The target is the sensory transduction protein regX3 from Bacillota, or possibly one domain of it.

Target sequence: MNTVQQSVYVDGQKKEVTEKEFELLKLLIENKSVTMKKEYLFNTVWGSDSDSEIQTLTVHIKWLREKIEEEPKKPRHIITEWGVGYRFE

Starting nanobody, numbered sequentially rather than by an antibody scheme: EVQLVESGGGLVQAGGSLRLSCVASGITLSSWTQAWYRQPPGNERDWVATIGPIIIFYADSVKGRFTVSRDNAKNTLYLQMNSLEPEDTATYYCWDSKYNIWGQGTLVTVSS

A model of the two together, with the target as the first chain:
Amino acid sequence: MNTVQQSVYVDGQKKEVTEKEFELLKLLIENKSVTMKKEYLFNTVWGSDSDSEIQTLTVHIKWLREKIEEEPKKPRHIITEWGVGYRFE
Amino acid sequence: EVQLVESGGGLVQAGGSLRLSCVASGITLSSWTQAWYRQPPGNERDWVATIGPIIIFYADSVKGRFTVSRDNAKNTLYLQMNSLEPEDTATYYCWDSKYNIWGQGTLVTVSS
């Protein structure tokens, strides 16, 4: 249990996300079709001096996929670019 | 050429409503992400709302009062603003993610 809930609308359906999920998703969607480096995403959302580790980003990507993907294990929107980071489509 | 043109700004009393429009040319809005931003006098540009093909977000300060939408037939982005407050006074801009372009802005003034 982390933080205050935020709301997003996915295909017209209201979904509840944490503050960090919200910030991460906004960053990805506003840079649609651009591969965003893991380090950049992590530092932008959690800051360079945060207590969090880079694995926090991976967990949040998993949580976002569970909320926005029709098939989280076969993502169509949040795409992994292996060795680099993530891209929103 | 790609162009965004905002309109609908003006002077309104607190508690009132206003609808802003952003007409796009040279791009099909429904395929991409757009956002509304606003710049209060003497301050930096703040994010208001984002709309993509499947996802819509709102800033906390406008949730429940503002609604972003698109009319694909008119290739127009809208921002419906209800329950306006003096703190909503700003120049409102639309932004398109594909070309990273902004409109010229439309001034909204909310008087107490």

Every structure and effect on binding described here is a computer prediction, not a measurement.

What happens if the binder's threonine 50 goes to aspartate and phenylalanine 57 to tyrosine? Both are in CDR2. Thr50 grazes the target's Lys26, Ile29 and Glu30, while Phe57 lies against its Val8 and a helix face made of Phe22, Leu25, Lys26 and Ile29. The candidate ranks lower than the starting design and cannot be placed reliably. A negative charge near the target's Glu30 may be unwelcome, though either mutation could be responsible.

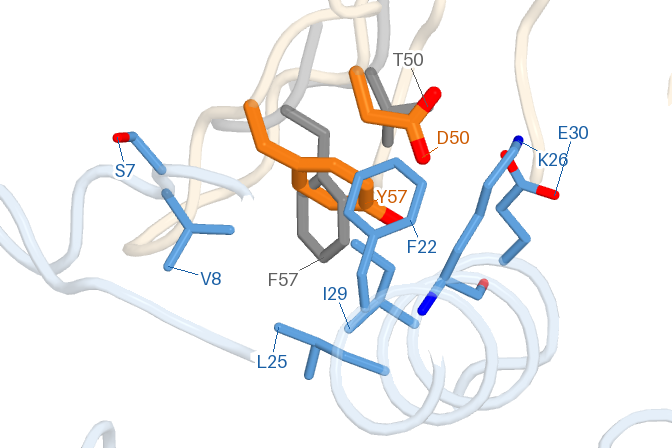
Phenylalanine 57 to tyrosine and threonine 50 to aspartate near the target's Phe22, Lys26 and Glu30, with old side chains gray, new ones orange and target residues blue. In every panel, a dashed line is a polar contact in that particular model; the text goes by what most predictions agree on, which may be fewer bonds.

How does tryptophan 95 to phenylalanine fare? This CDR3 residue rests on the target's Glu30. Predicted binding is weaker. Phe95 makes no lasting contact, probably because the smaller ring falls short.

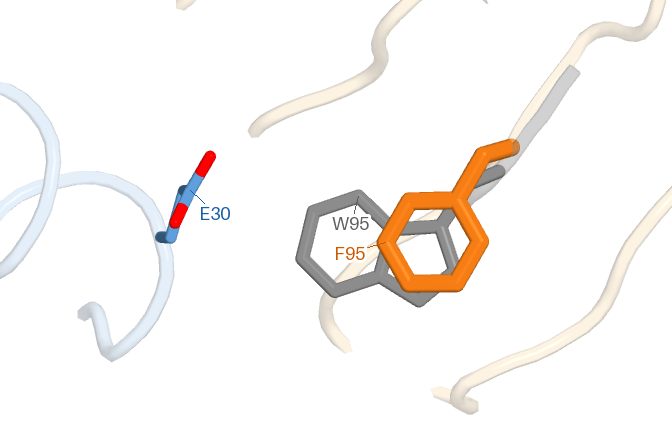
Tryptophan 95 to phenylalanine beside the target's Glu30.

What about threonine 50 to methionine, isoleucine 56 to leucine and serine 97 to leucine? The binder's Thr50 brushes the target helix, its Ile56 forms a backbone hydrogen bond with the target's Tyr9, and its Ser97, in CDR3, skims the target's Glu30. This candidate ranks far lower, with no dependable binding mode. Added bulk at 50 or 97 could crowd the helix, but the effects cannot be separated.

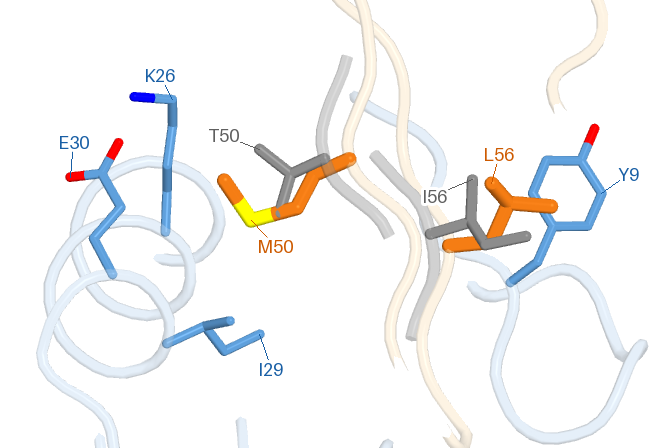
Isoleucine 56 to leucine and threonine 50 to methionine, with the target's Tyr9, Lys26, Ile29 and Glu30.

Where do alanine 35 to histidine, isoleucine 54 to arginine and phenylalanine 57 to tryptophan lead? Ala35, in CDR1, has no regular target contact. Ile54, in CDR2, pairs its backbone with the target's Asp11 and leans on that residue and His77, while Phe57 covers the target helix. Binding is predicted to be much weaker, and the pose is uncertain. Every replacement is larger, so crowding is plausible.

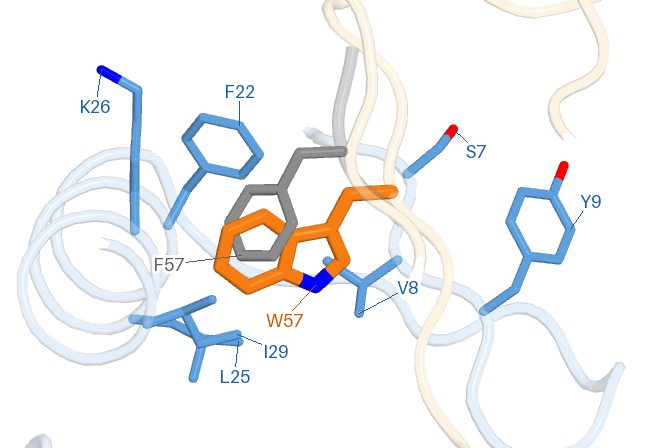
Phenylalanine 57 to tryptophan among the target's Val8, Phe22, Leu25, Lys26 and Ile29.

And phenylalanine 57 to glutamine alone? The ring sits between the target's Val8 and its helix, from Phe22 to Ile29. The candidate ranks far higher and becomes the incumbent, the design that later mutations build on. Gln57 gives up the target's Ile29, keeps the other neighbors and hydrogen-bonds to the backbone of Phe22 and Lys26. The binder's Thr50 now settles against Ile29, and its Ile54 takes over the target's Phe88 from Ile55. A slimmer, flexible side chain seems to suit this groove.

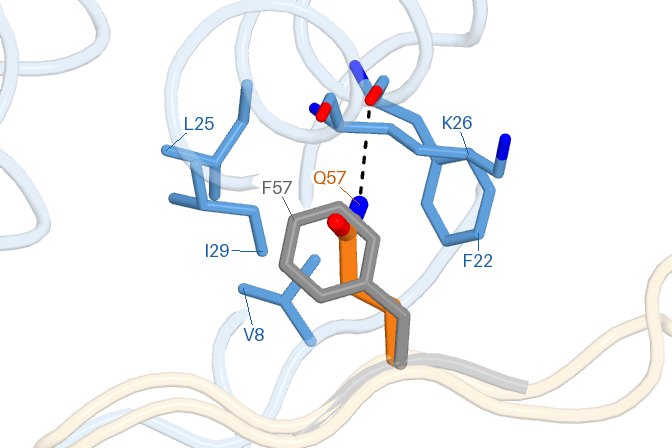
Phenylalanine 57 to glutamine among the target's Val8, Phe22, Leu25, Lys26 and Ile29.

What does serine 97 to alanine do? The serine only just reaches the target's Glu30. The candidate is predicted to bind far more weakly and has no well-defined pose. So faint a contact does not explain this, though the hydroxyl might help shape CDR3.

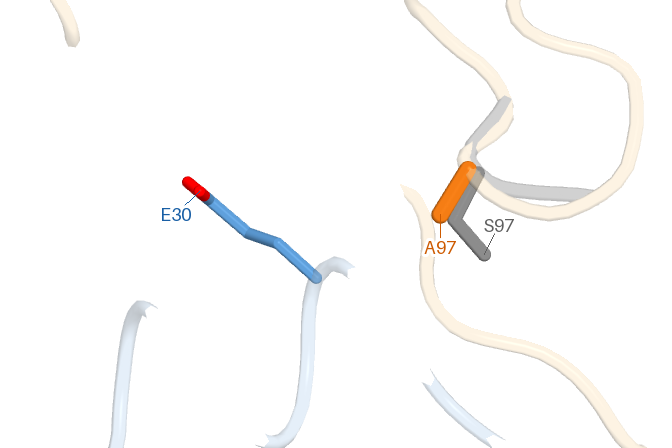
Serine 97 to alanine near the target's Glu30, overlaid on the incumbent's pose.

What if glycine 52 to leucine accompanies serine 97 to alanine? Gly52, in CDR2, makes no consistent target contact, and Ser97 sits at the edge of the target's Glu30. Again the ranking falls far below the incumbent's, with no trustworthy pose. The alanine did as much alone, so this says little about the leucine.

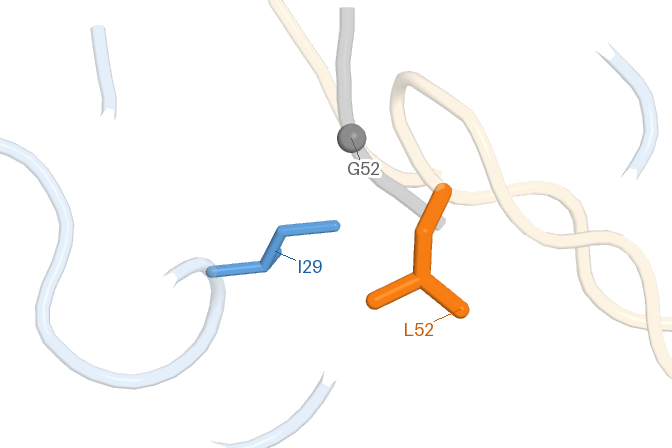
Glycine 52 to leucine near the target's Ile29.

How about isoleucine 54 to lysine? In the incumbent, Ile54 shares a backbone hydrogen bond with the target's Asp11 and nestles against Asp11, His77 and Phe88. Predicted binding weakens sharply, and the binder's position becomes uncertain. Lysine could in principle pair with the aspartate, but this design may depend on isoleucine's nonpolar fit.

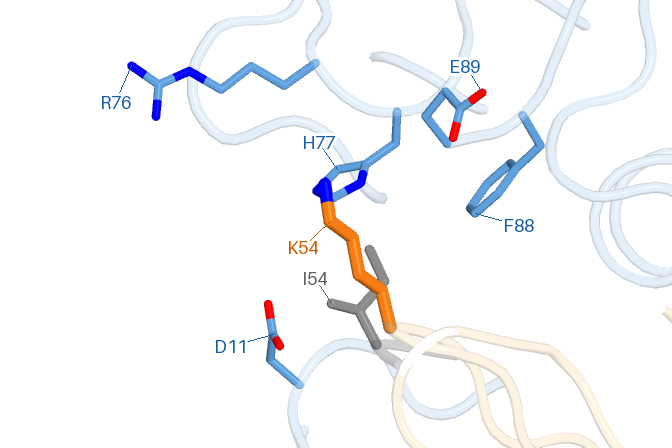
Isoleucine 54 to lysine near the target's Asp11, His77 and Phe88, overlaid on the incumbent's pose.

What comes of serine 31 to aspartate with serine 97 to alanine? Ser31, in CDR1, hydrogen-bonds through its backbone to the target's Lys32, and Ser97 lightly meets the target's Glu30. The pair ranks far lower. Asp31 keeps the backbone bond and Ala97 rests on Glu30, so the contacts offer no explanation, but every candidate carrying Ala97 has dropped steeply.

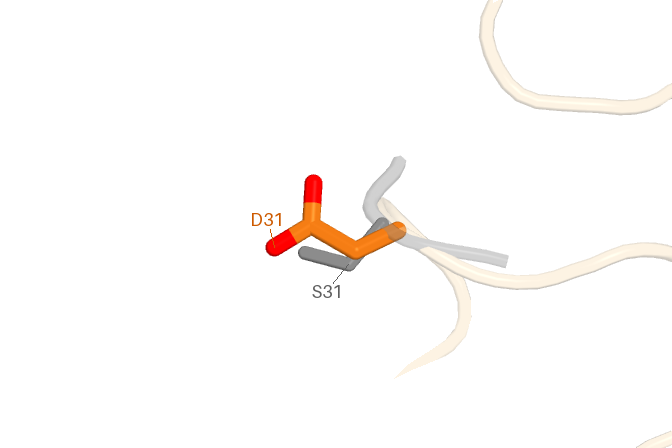
Serine 31 to aspartate, with no target residue close enough to draw.

What is the effect of isoleucine 54 to leucine? The isoleucine lies against the target's Asp11, His77 and Phe88. The candidate is expected to bind much more weakly, and no clear pose emerges. These side chains are isomers, which suggests that shape matters here beyond hydrophobicity.

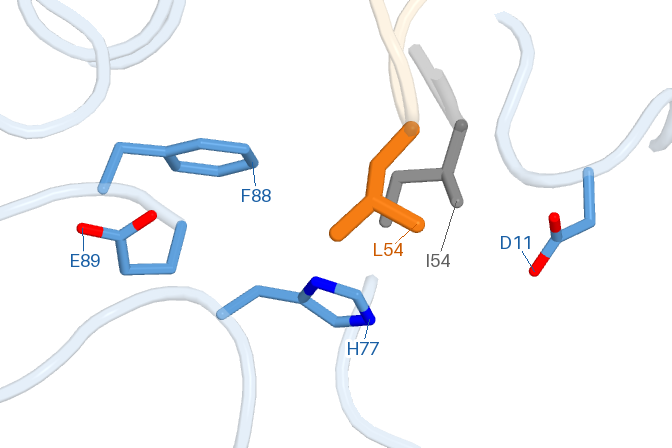
Isoleucine 54 to leucine near the target's Asp11, His77 and Phe88, overlaid on the incumbent's pose.

And isoleucine 54 to valine? This trims a carbon from the side chain touching the target's Asp11, His77 and Phe88. It ranks far lower. Val54 retains the backbone bond and the His77 contact, but its side chain appears too short to lie against Asp11 and Phe88.

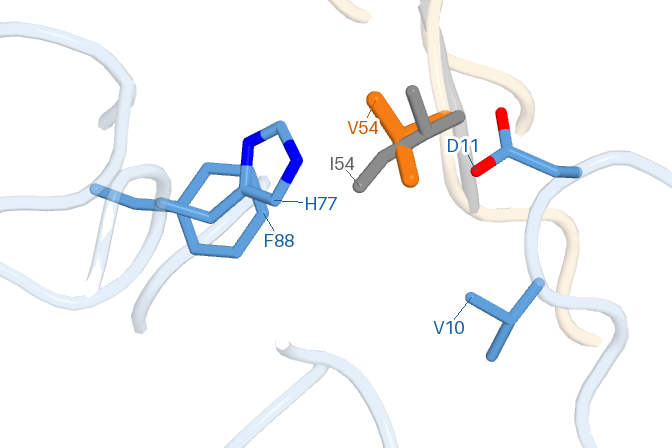
Isoleucine 54 to valine with the target's Val10, Asp11, His77 and Phe88.

How do tryptophan 32 to histidine and isoleucine 54 to arginine fare together? Trp32, in CDR1, leans on the target's Ser33, and Ile54 occupies the site by the target's Asp11. Predicted binding is far weaker, with no settled pose. Other replacements at 54 caused large drops alone, so the histidine's share is unclear.

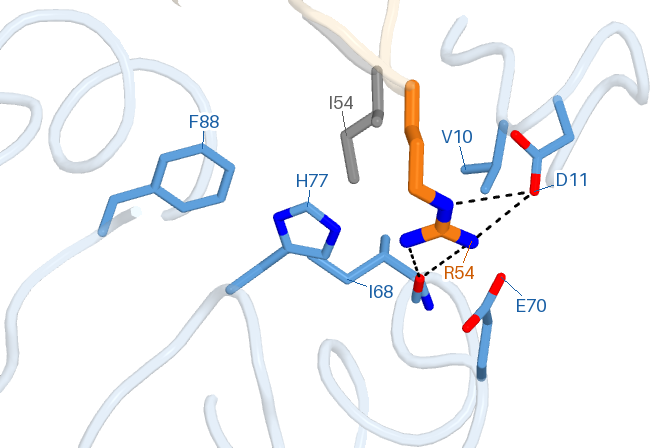
Isoleucine 54 to arginine near the target's Asp11, Glu70, His77 and Phe88.

What about serine 31 to aspartate, isoleucine 54 to lysine and glutamine 57 to leucine? On the target, Ser31 bonds to Lys32, Ile54 touches Asp11, His77 and Phe88, and Gln57 bonds to the helix backbone. This candidate is predicted to bind more tightly and becomes the incumbent. Asp31 keeps its backbone bond, as does Lys54, which adds salt bridges to the target's Asp11 and Glu70. Leu57 loses glutamine's hydrogen bonds but reaches the target's Ile29. The binder's Thr50 gains a hydrogen bond to the target's Glu30, and its Ile55 returns to Phe88. Since Lys54 alone ranked far lower, its value apparently depends on one or both companions.

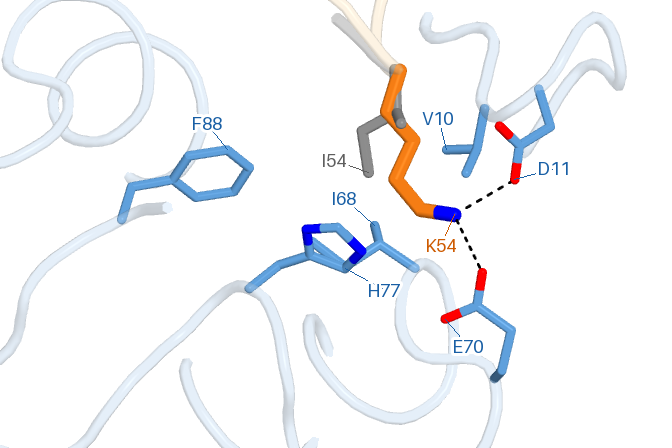
Isoleucine 54 to lysine among the target's Val10, Asp11, Glu70 and His77.

What follows from tryptophan 32 to glutamate with glycine 52 to leucine? Trp32 now lies along the target's Lys32, while Gly52 has no steady partner. The ranking drops a long way. Leu52 reaches the target's Ile29 and Phe88, but Glu32 scarcely meets Lys32 despite their opposite charges, and the binder's Thr50 loses its hydrogen bond. The broad ring may be worth more here than a charge, though neither mutation is isolated.

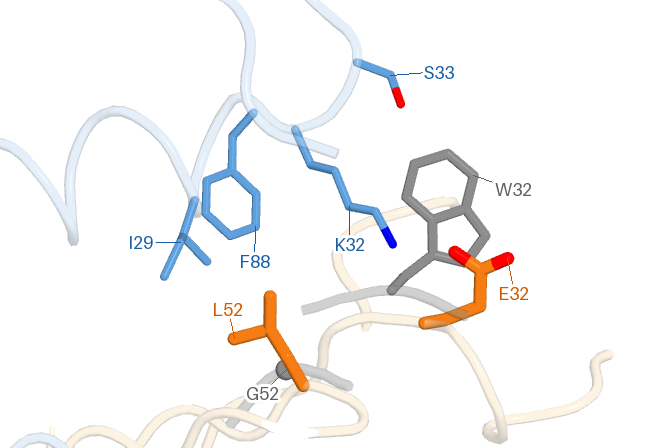
Tryptophan 32 to glutamate and glycine 52 to leucine, with the target's Ile29, Lys32, Ser33 and Phe88.

What about isoleucine 56 to valine and serine 97 to tyrosine? Ile56 pairs its backbone with the target's Tyr9, and Ser97 grazes the target's Glu30. The candidate ranks lower. Val56 preserves the pairing and Tyr97 lies on Glu30, but the binder's Asp31 and Thr33 lose their hydrogen bonds to the target. The larger residue at 97 may nudge CDR1 away.

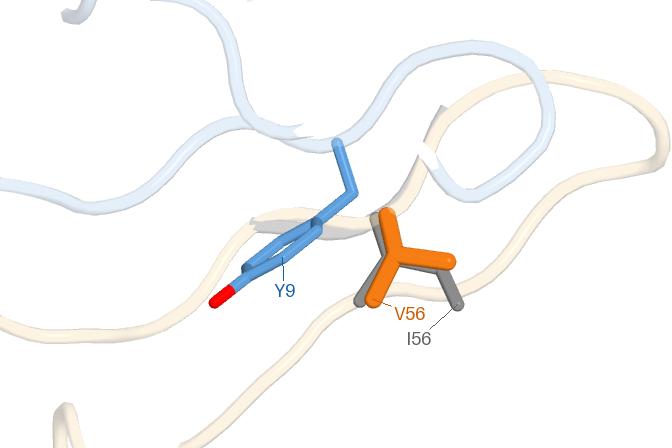
Isoleucine 56 to valine beside the target's Tyr9.

How does glycine 52 to leucine do alongside proline 53 to tyrosine? These CDR2 neighbors offer little contact, with only Pro53 brushing the target's Lys32. Predicted binding tightens, making this the incumbent. Leu52 meets the target's Ile29, Lys32 and Phe88, and Tyr53 spreads across its Lys32, His77 and Glu89. The binder's Lys54 and Ile55 shed some contacts, but covering this underused surface likely outweighs that. The gain belongs to the pair.

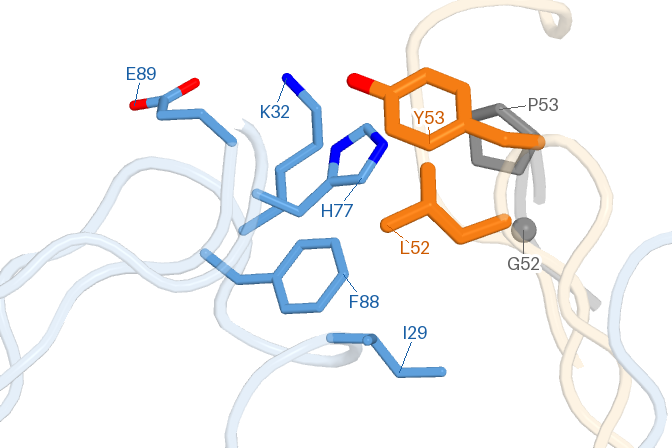
Proline 53 to tyrosine and glycine 52 to leucine, with the target's Ile29, Lys32, His77, Phe88 and Glu89.

What happens with threonine 33 to isoleucine and leucine 57 to isoleucine? Thr33, in CDR1, hydrogen-bonds to the backbone of the target's Ile29 and touches Ile29 and Glu30, while Leu57 fills the groove between the target's Val8 and helix. The candidate ranks far lower. Ile33 has no hydroxyl for that bond, and Ile57 misses the target's Leu25 and Ile29. The binder's Asp31 and Trp32 also let go of the target's Lys32. Both mutations may contribute.

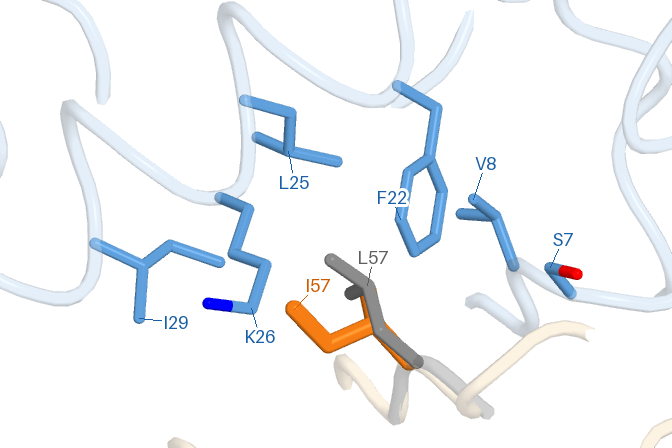
Leucine 57 to isoleucine among the target's Val8, Phe22, Leu25, Lys26 and Ile29.

And threonine 33 to tyrosine by itself? The threonine sits on the target's Ile29 and Glu30, bonded to the backbone of Ile29. The binder is predicted to hold more weakly. Tyr33 bonds to Glu30's backbone instead, but the binder's Asp31 and Trp32 lose the target's Lys32, and its Thr50 loses Ile29. The big ring probably props the surfaces apart.

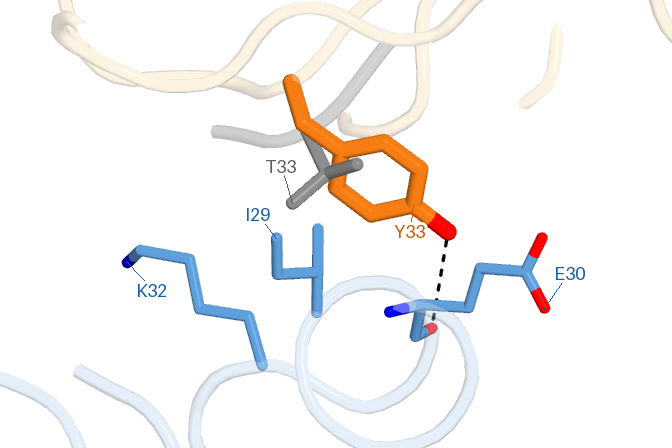
Threonine 33 to tyrosine with the target's Ile29, Glu30 and Lys32.

What of threonine 33 to methionine with tyrosine 53 to leucine? Thr33 bonds to the backbone of the target's Ile29, and Tyr53 covers the target's Lys32, His77 and Glu89. This candidate ranks far below the incumbent. Met33 touches the helix without the hydrogen bond, and Leu53 only skims His77 and Glu89. The binder's Asp31, Trp32 and Thr50 lose the same contacts as with the other replacements at 33, suggesting that threonine's small size keeps them seated.

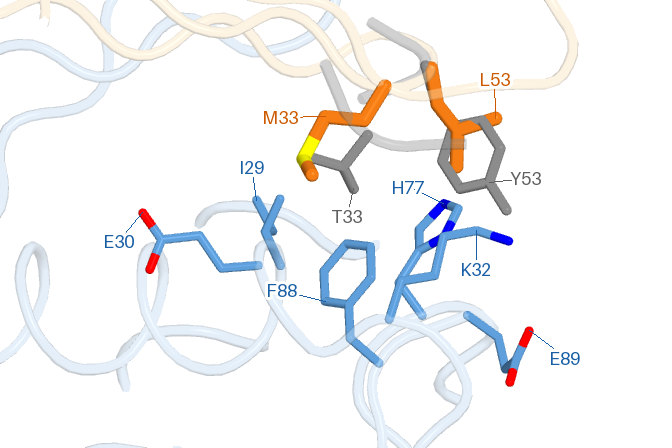
Threonine 33 to methionine and tyrosine 53 to leucine, with the target's Ile29, Glu30, Lys32, His77 and Glu89.

The best design overall carries Asp31, Leu52, Tyr53, Lys54 and Leu57. It ranks far above the start, and its interface is modelled with confidence.

Final sequence: EVQLVESGGGLVQAGGSLRLSCVASGITLSDWTQAWYRQPPGNERDWVATILYKIILYADSVKGRFTVSRDNAKNTLYLQMNSLEPEDTATYYCWDSKYNIWGQGTLVTVSS

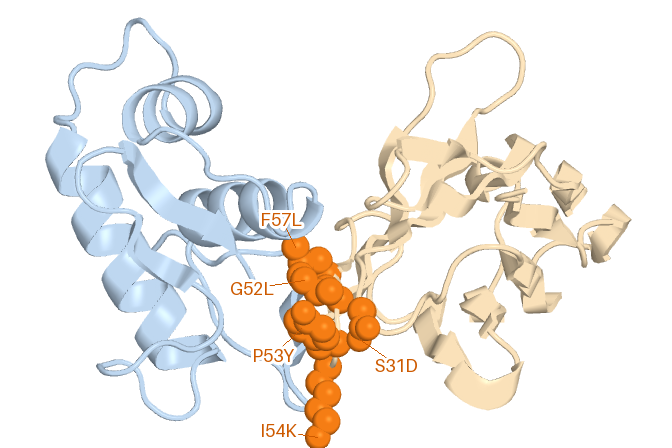
The final complex, with the target pale blue, the binder pale orange and side chains that differ from the start as orange spheres.

The predictions favor a binder whose CDR2 spans the target's strand and helix. The binder's Lys54, Ile56 and Tyr58 pair their backbones with the target's Asp11, Tyr9 and Ser7. Position 57 suits a medium-sized side chain such as glutamine or leucine, next to the framework's Trp47 on the target's Phe22 and Lys26. Leucine at 52 together with tyrosine at 53 covers the patch around the target's Lys32, His77 and Phe88. Position 54 depends on context, favoring isoleucine beside Gln57 but accepting lysine, salt-bridged to the target's Asp11, when Asp31 and Leu57 are present.

Around the target's Ile29 and Glu30, the predictions favor small hydroxyl-bearing residues at binder positions 33, 50 and 97, flanked by tryptophans at 32 and 95. They argue against enlarging Thr33, shrinking Trp95, replacing Ser97 with alanine, or assuming that a similar side chain will do at 54.